The target was a DUF19 domain-containing protein from Candidatus Atelocyanobacterium thalassa.

Target sequence: MILLKHKFNLLKVCIGSLIINLYIIPLNIYTNAQNSWNQYSVCINQLKKFEIEGEDAATACSDALIPKELSKCVSIIGNTTQINGNDSLRACFQVRRPVDLGNCVANIYQIFPSQTYINTNLDINKTNSLTLLDSCRSSLNPKLYSECVIATIKEVENITHIKAMSICLTAENMF

Starting minibinder sequence: MKRTKEEYKEAYRANYERFAENSGPEEAEKYAANTAFAILLELLPGGDEESFKELVEGYYEAYKEFKKSQ

Structure prediction before any mutation:
Amino acid sequence: MILLKHKFNLLKVCIGSLIINLYIIPLNIYTNAQNSWNQYSVCINQLKKFEIEGEDAATACSDALIPKELSKCVSIIGNTTQINGNDSLRACFQVRRPVDLGNCVANIYQIFPSQTYINTNLDINKTNSLTLLDSCRSSLNPKLYSECVIATIKEVENITHIKAMSICLTAENMF
Amino acid sequence: MKRTKEEYKEAYRANYERFAENSGPEEAEKYAANTAFAILLELLPGGDEESFKELVEGYYEAYKEFKKSQ
Repeated sequence: MILLKHKFNLLKVCIGSLIINLYIIPLNIYTNAQNSWNQYSVCINQLKKFEIEGEDAATACSDALIPKELSKCVSIIGNTTQINGNDSLRACFQVRRPVDLGNCVANIYQIFPSQTYINTNLDINKTNSLTLLDSCRSSLNPKLYSECVIATIKEVENITHIKAMSICLTAENMF
Repeated sequence: MKRTKEEYKEAYRANYERFAENSGPEEAEKYAANTAFAILLELLPGGDEESFKELVEGYYEAYKEFKKSQ
């Protein structure tokens, strides 16, 4: 009798553990799949990571042509710069191809340390980042614009990133 | 915008992955590192010590994980 009771208790523990694991696994998979497929939830959650209020995020995502691309634009800019989420969101919302805007900002921003220029004025550094965002937003083709700026910095000796950005934006206006 | 070590680590990873997709893995390491340095230069003039520490620690942890995966 004691040996039979021991076997049944061990079996109950093993079965209970298996049942709990089976319950947990399907619930987690279902929840994750549903969140992955809801483009508005993805958009809103991404925007909230960058200090955008939930109601503002929901409004922006509901008005976006492709909500996932809007939030990706904000994420690219927020991961690469110190530009606040609301400024990034405003710029990303104003363009037809938000991911191209985000890539333009990220691709140009990474060349800033290639100069021996160290700016100790915080306001000037913020202005440089906001000027970059505005230049990419104003460009007719942000992808080609960023390629022009990078090539100009590489091939023209002693040019600043600000001057290269100005040259490349002016060149777009010639056509 | 203040960020934690974990947020800077994830930002570095996201930047690396985006540059790797667009430019290949060798350029991605360089560009992600340059991006982290550009953020540091924005923080220096008036940055608090905690934000600087969080960036450096987050970047170092991401770098170690990429080296292990190679």

All structures and binding effects described here came from computational prediction rather than measurement.

Mutating Ala14 to Gly in the binder's first helix was predicted to be severely damaging. Ala14 had only grazed target Asn79, yet the variant could not be placed confidently on the target. So small a contact hardly explains the result, and the flexibility of glycine may instead have weakened the helix. The starting design remained the baseline.

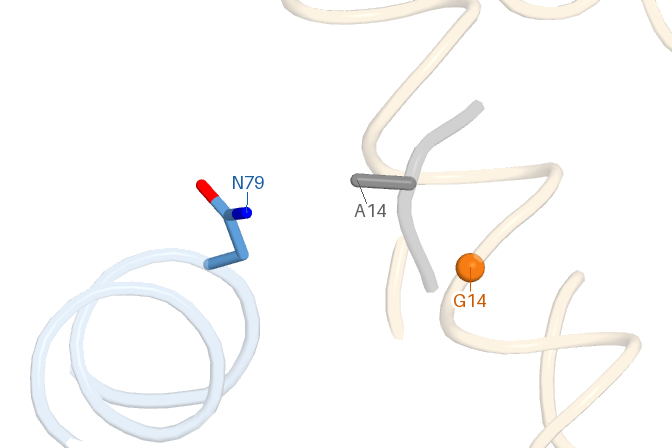
Binder Ala14 to Gly near target Asn79, with the old side chain gray, the new one orange and target residues blue. In every panel, a dashed line is a polar contact in that particular model; the text goes by what most predictions agree on, which may be fewer bonds.

Changing binder Asn15 to Tyr greatly underperformed the baseline in silico. From the first helix, Asn15 had hydrogen-bonded to the backbone of target Asn79 and rested against Asn79 and Thr80. The variant had no reliable binding pose, suggesting that a large aromatic ring could not stand in for the compact amide.

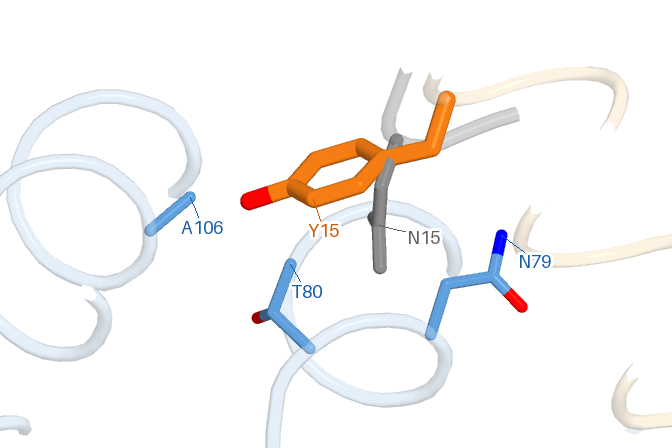
Binder Asn15 to Tyr, overlaid on the baseline pose, with target Asn79, Thr80 and Ala106.

A variant combining Arg3 to Tyr, Asn34 to Ala and Phe37 to Tyr ranked far lower. Arg3, in the binder's N-terminal loop, had hydrogen-bonded to the backbone of target Gly78 and Thr81. In the second helix, Asn34 had hydrogen-bonded to target Gln110, and Phe37 had lain against target Pro113. No dependable complex emerged. Losing the polar contacts was a plausible cause, but no single mutation could be blamed.

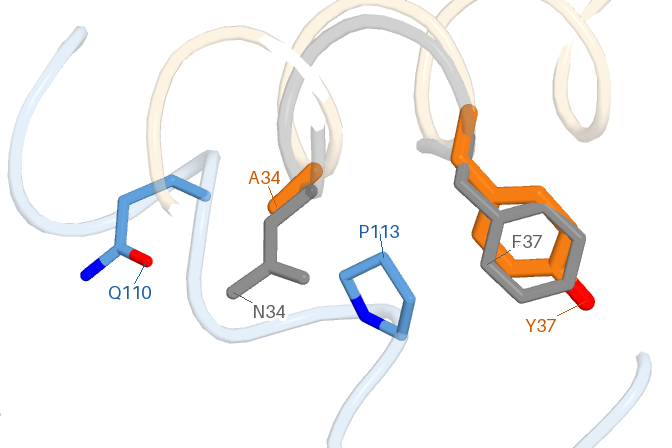
Binder Phe37 to Tyr and Asn34 to Ala, overlaid on the baseline pose, with target Gln110 and Pro113.

Replacing binder Arg18 with Ala was computed to be highly unfavorable. This first-helix arginine had packed against target Ile76 and formed hydrogen bonds with target Asn103 and Asn107. A methyl group is too short for either role, which may explain why the variant's position on the target became uncertain.

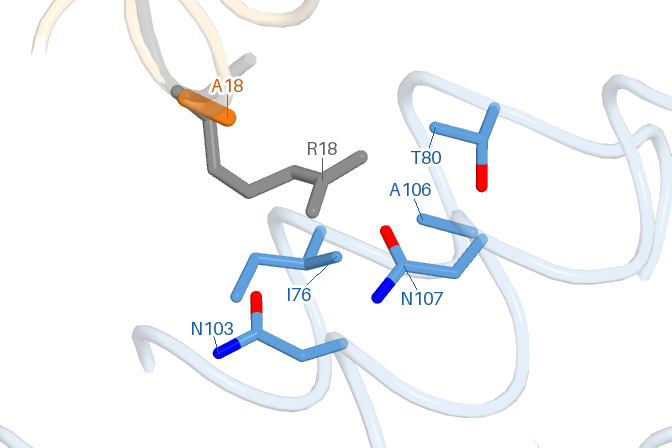
Binder Arg18 to Ala, overlaid on the baseline pose, with target Ile76, Asn103 and Asn107.

At the binder's N-terminus, Met1 to Tyr was predicted to be very harmful. Met1 had leaned on target Phe50 and Glu51, and the variant yielded no trustworthy pose. A rigid ring may have fitted less readily than flexible methionine, although these contacts did not clearly account for so large an effect.

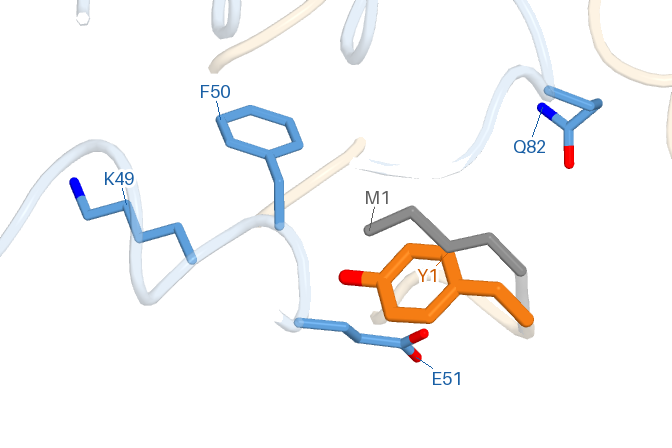
Binder Met1 to Tyr, overlaid on the baseline pose, with target Phe50 and Glu51.

Together, Asn34 to Met, Ile39 to Asp and Leu44 to Phe in the binder's second helix ranked much lower, leaving the binding pose unresolved. Methionine could not reproduce the hydrogen bond from Asn34 to target Gln110, and aspartate put a charge where Ile39 had nestled against target Thr80, Gln82 and Tyr109. Leu44 had made no consistent target contact. Burying a carboxylate could have been costly, but that mutation was not tested alone.

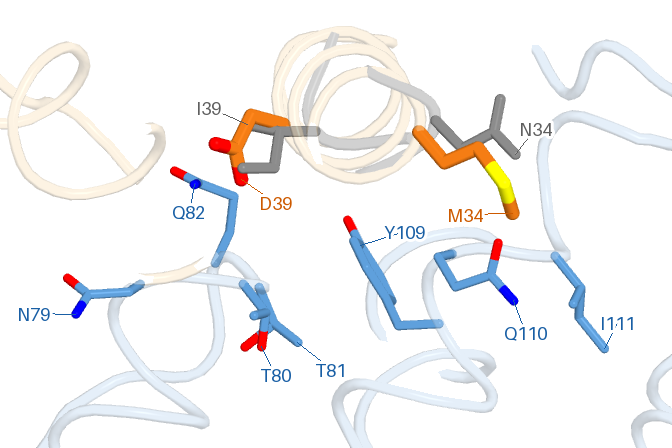
Binder Ile39 to Asp and Asn34 to Met, overlaid on the baseline pose, with target Thr80, Gln82, Tyr109 and Gln110.

The mutation of binder Pro45 to Ile underperformed in silico. Pro45, at the end of the second helix, had sat against target Leu122. Although isoleucine is also nonpolar, the variant lacked a convincing pose, perhaps because its branched side chain needed more room. The starting design was still the baseline.

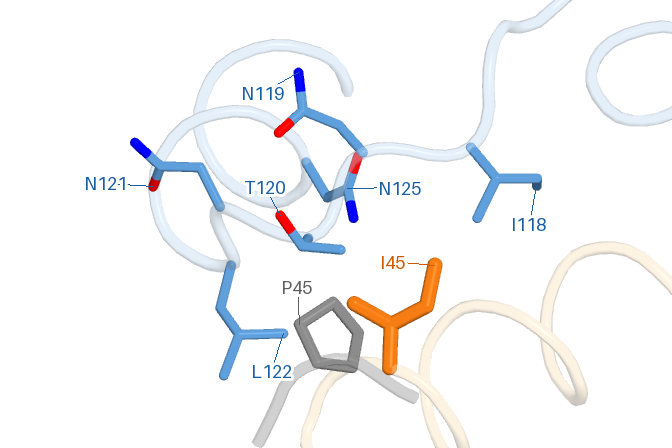
Binder Pro45 to Ile, with target Leu122 and Asn125 among the surrounding residues.

The mutation of binder Pro45 to Ala outperformed the baseline in silico. Alanine kept the contact with target Leu122, so the gain did not come from a new partner. It may have suited the helix better, since it restores the backbone NH that proline lacks while staying small. This variant became the baseline.

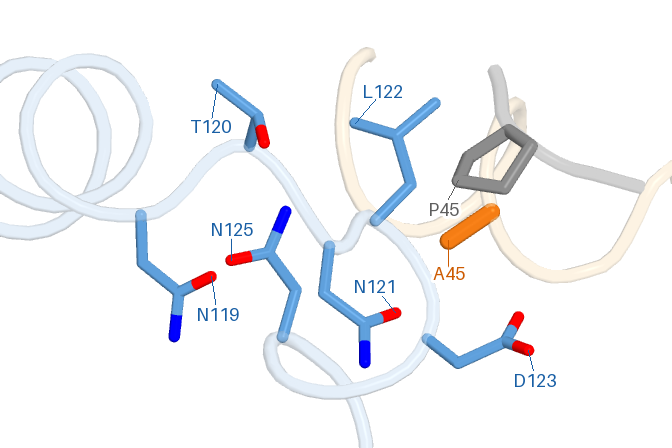
Binder Pro45 to Ala, with target Leu122, Asp123 and Asn125.

Changing binder Ala45 to Leu was predicted to be strongly damaging. Where alanine had met target Leu122, leucine gave no well-defined complex. Leucine is comfortable in helices, so this result and the one for isoleucine pointed to limited space at the site. Ala45 was retained.

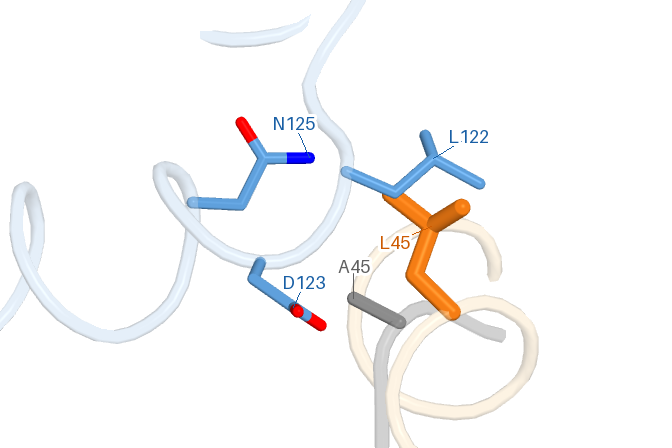
Binder Ala45 to Leu, overlaid on the baseline pose, with target Leu122, Asp123 and Asn125.

The combination of Asn15 to Phe, Asn34 to Ala and Leu41 to Pro was computed to be very unfavorable. It removed the binder side chains that had hydrogen-bonded to the backbone of target Asn79 and to target Gln110. It also placed proline within the second helix, where Leu41 had contacted target Pro113 and Thr116. Lost hydrogen bonds, aromatic bulk or a distorted helix could each have left the pose uncertain, and the baseline was unchanged.

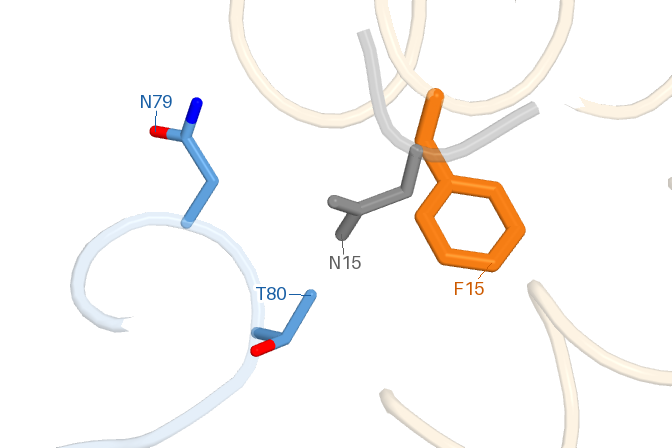
Binder Asn15 to Phe, overlaid on the baseline pose, with target Asn79 and Thr80.

A variant carrying Thr35 to Ser, Ile39 to Met and Glu42 to Asp, all in the binder's second helix, ranked higher. Thr35 had packed against target Thr80, whereas Ser35 only brushed Thr80, Tyr109 and Gln110. Met39 kept the contacts of isoleucine with target Thr80, Gln82 and Tyr109, added Thr81, and hydrogen-bonded through its backbone to Tyr109. The shorter Asp42 gave up contact with target Lys126 but still touched Gln82 and hydrogen-bonded to Tyr109 and Ser129. Elsewhere, binder Asn15 shifted from target Asn79 to Thr80.

A flexible methionine and two smaller neighbors may have let the helix sit more closely, though their contributions could not be separated. All three mutations entered the baseline.

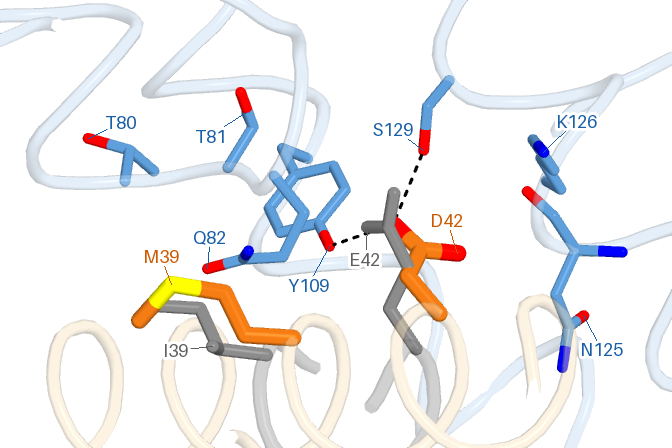
Binder Ile39 to Met and Glu42 to Asp, with target Thr80, Thr81, Gln82, Tyr109, Lys126 and Ser129.

Introducing Arg3 to Gln, Asp42 to Ser and Ala45 to Ile into the binder was predicted to be extremely harmful. Arg3 had hydrogen-bonded to target Gln82 and the backbone of Gly78 and Thr81, Asp42 had bonded to target Tyr109 and Ser129, and Ala45 had lightly touched target Leu122. No credible pose remained. The variant removed two charged hydrogen-bonding groups and added an isoleucine that had already fared poorly, so several causes were possible.

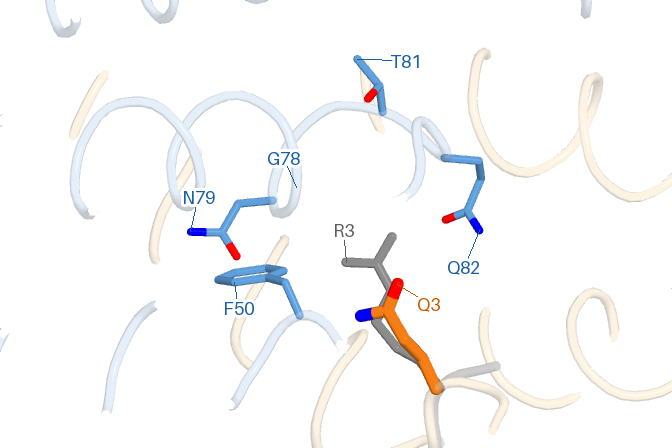
Binder Arg3 to Gln, overlaid on the baseline pose, with target Gly78, Thr81 and Gln82.

On its own, binder Arg3 to Ser ranked far below the baseline. Serine lacks the reach and multiple donors with which arginine had engaged target Gly78, Thr81 and Gln82, and the variant could not be positioned reliably. The long, positively charged side chain therefore appeared to help anchor the N-terminal loop, and it was kept.

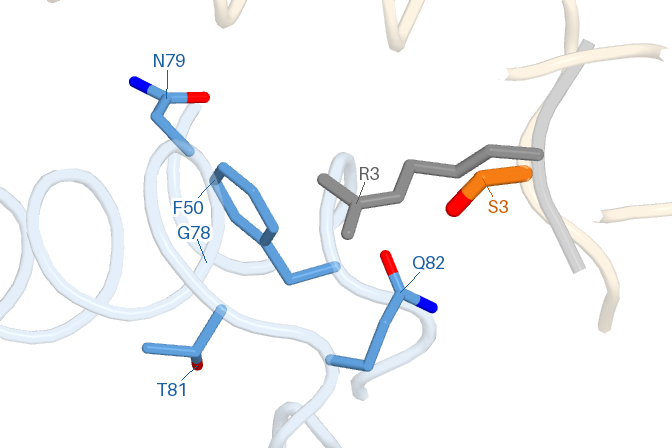
Binder Arg3 to Ser, overlaid on the baseline pose, with target Gly78, Thr81 and Gln82.

Jointly, Lys2 to Leu, Arg18 to Leu and Leu41 to Ile were predicted to be advantageous. Binder Lys2 had scarcely reached target Glu51, whereas Leu2 packed against target Phe50. Leu18 gave up the hydrogen bonds to target Asn103 and Asn107 but stayed against Ile76. Ile41, like the leucine before it, made only glancing contacts. Elsewhere in the binder, Met1 released target Phe50, Glu51 and Gln82, Arg3 gained a salt bridge with Glu51, and Asn15 recovered its backbone hydrogen bond and packing with Asn79.

The gain could not be assigned to one mutation. Set beside the alanine result, however, it suggested that position 18 needed enough nonpolar bulk to cover target Ile76 more than it needed hydrogen bonds. All three mutations were carried forward.

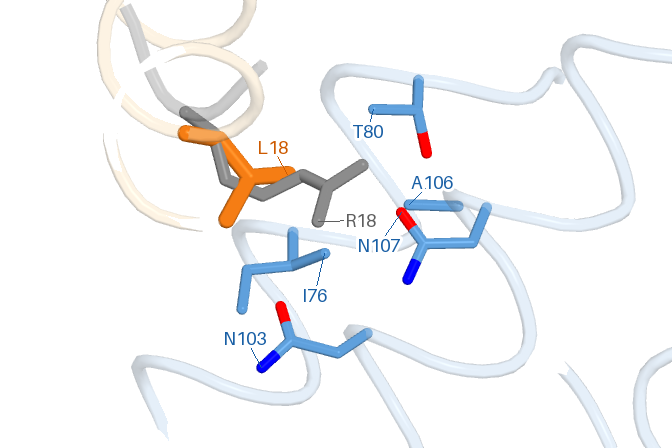
Binder Arg18 to Leu, with target Ile76, Asn103 and Asn107.

Substituting binder Asp42 with Tyr underperformed by a wide margin in silico. Aspartate had fitted against target Gln82 while hydrogen-bonding to Tyr109 and Ser129. Tyrosine is neutral and much larger, and either difference could explain the absence of a reliable pose.

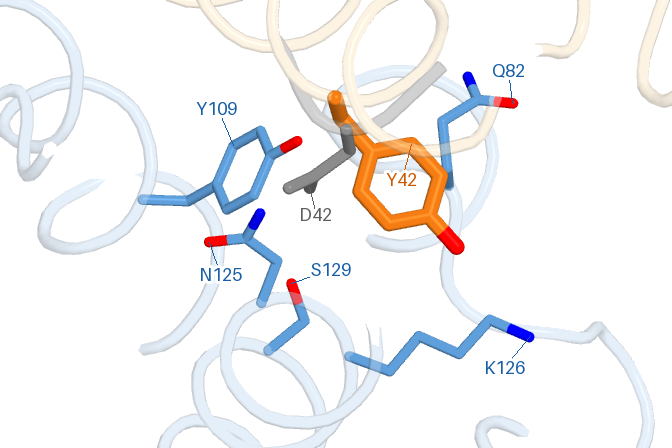
Binder Asp42 to Tyr, overlaid on the baseline pose, with target Gln82, Tyr109 and Ser129.

Binder Asp42 to Asn was computed to be strongly unfavorable. Despite nearly identical size, the amide supported no convincing complex. Since both glutamate and aspartate had hydrogen-bonded to target Tyr109 and Ser129, the site seemed to prefer a carboxylate, a strong acceptor for the two hydroxyl groups. Asp42 stayed in the baseline.

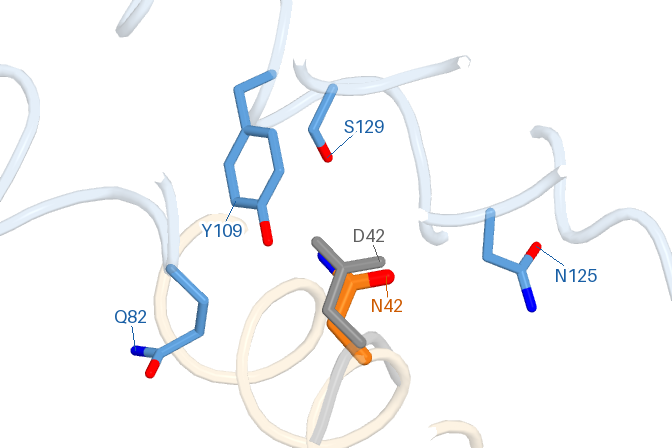
Binder Asp42 to Asn, overlaid on the baseline pose, with target Gln82, Tyr109 and Ser129.

A variant with Asn15 to Ser, Leu18 to Gln and Ala38 to Ile ranked much lower. Binder Ser15 lost the hydrogen bond to the backbone of target Asn79 and only skimmed Asn79 and Thr80. Gln18 stayed against target Ile76 and added hydrogen bonds to Lys72 and Asn103. Ala38 had packed against target Tyr109 and Pro113, with its backbone bonded to Tyr109. Ile38 lost that bond and the Pro113 contact, meeting Tyr109, Gln110 and Phe112 instead.

Binder Met1, Asp42 and Ala45 also gained contacts, with target Phe50, Asn125 and Thr120 respectively, but these did not compensate. Isoleucine may have displaced the second helix while serine loosened the first, although neither was tested alone. The variant was not adopted.

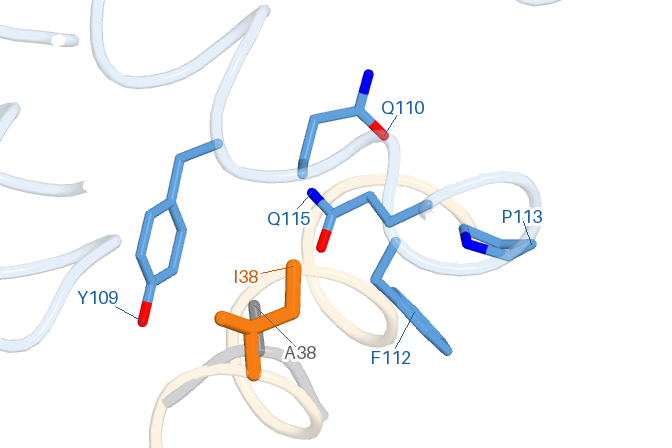
Binder Ala38 to Ile, with target Tyr109, Gln110, Phe112 and Pro113.

The best design overall carried Lys2 to Leu, Arg18 to Leu, Thr35 to Ser, Ile39 to Met, Leu41 to Ile, Glu42 to Asp and Pro45 to Ala. It ranked far higher than the starting design, and its interface was predicted with confidence.

Final minibinder sequence: MLRTKEEYKEAYRANYELFAENSGPEEAEKYAANSAFAMLIDLLAGGDEESFKELVEGYYEAYKEFKKSQ

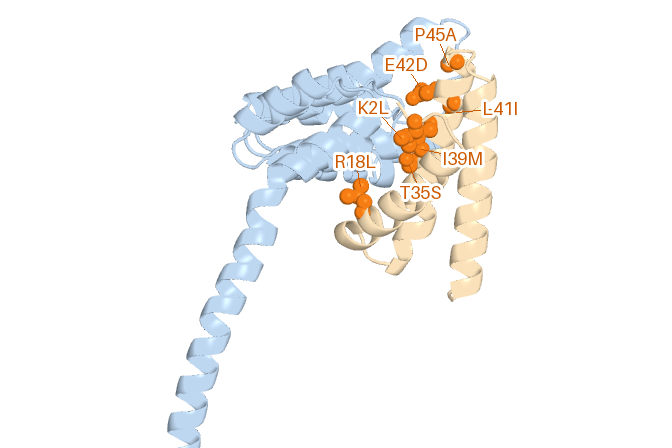
The final complex, with the target pale blue, the binder pale orange and side chains differing from the start as orange spheres.

Overall, the predictions favored a binder whose second helix fitted closely around target Tyr109. This meant a carboxylate at binder position 42 for target Tyr109 and Ser129, and a small alanine at 45 against target Leu122. With support only from combined mutations, they also favored alanine at 38, a nonpolar residue such as methionine at 39, and asparagine at 34 for target Gln110.

In the first helix, the preferred residues were asparagine at 15 for the backbone of target Asn79 and a sizeable side chain such as leucine at 18 over target Ile76. The N-terminal loop fared best with arginine at 3 paired with target Glu51 and leucine at 2 against target Phe50. The predictions argued against glycine at binder position 14, tyrosine at 1 or 15, short side chains at 3 or 18, neutral residues at 42, and bulky ones at 45.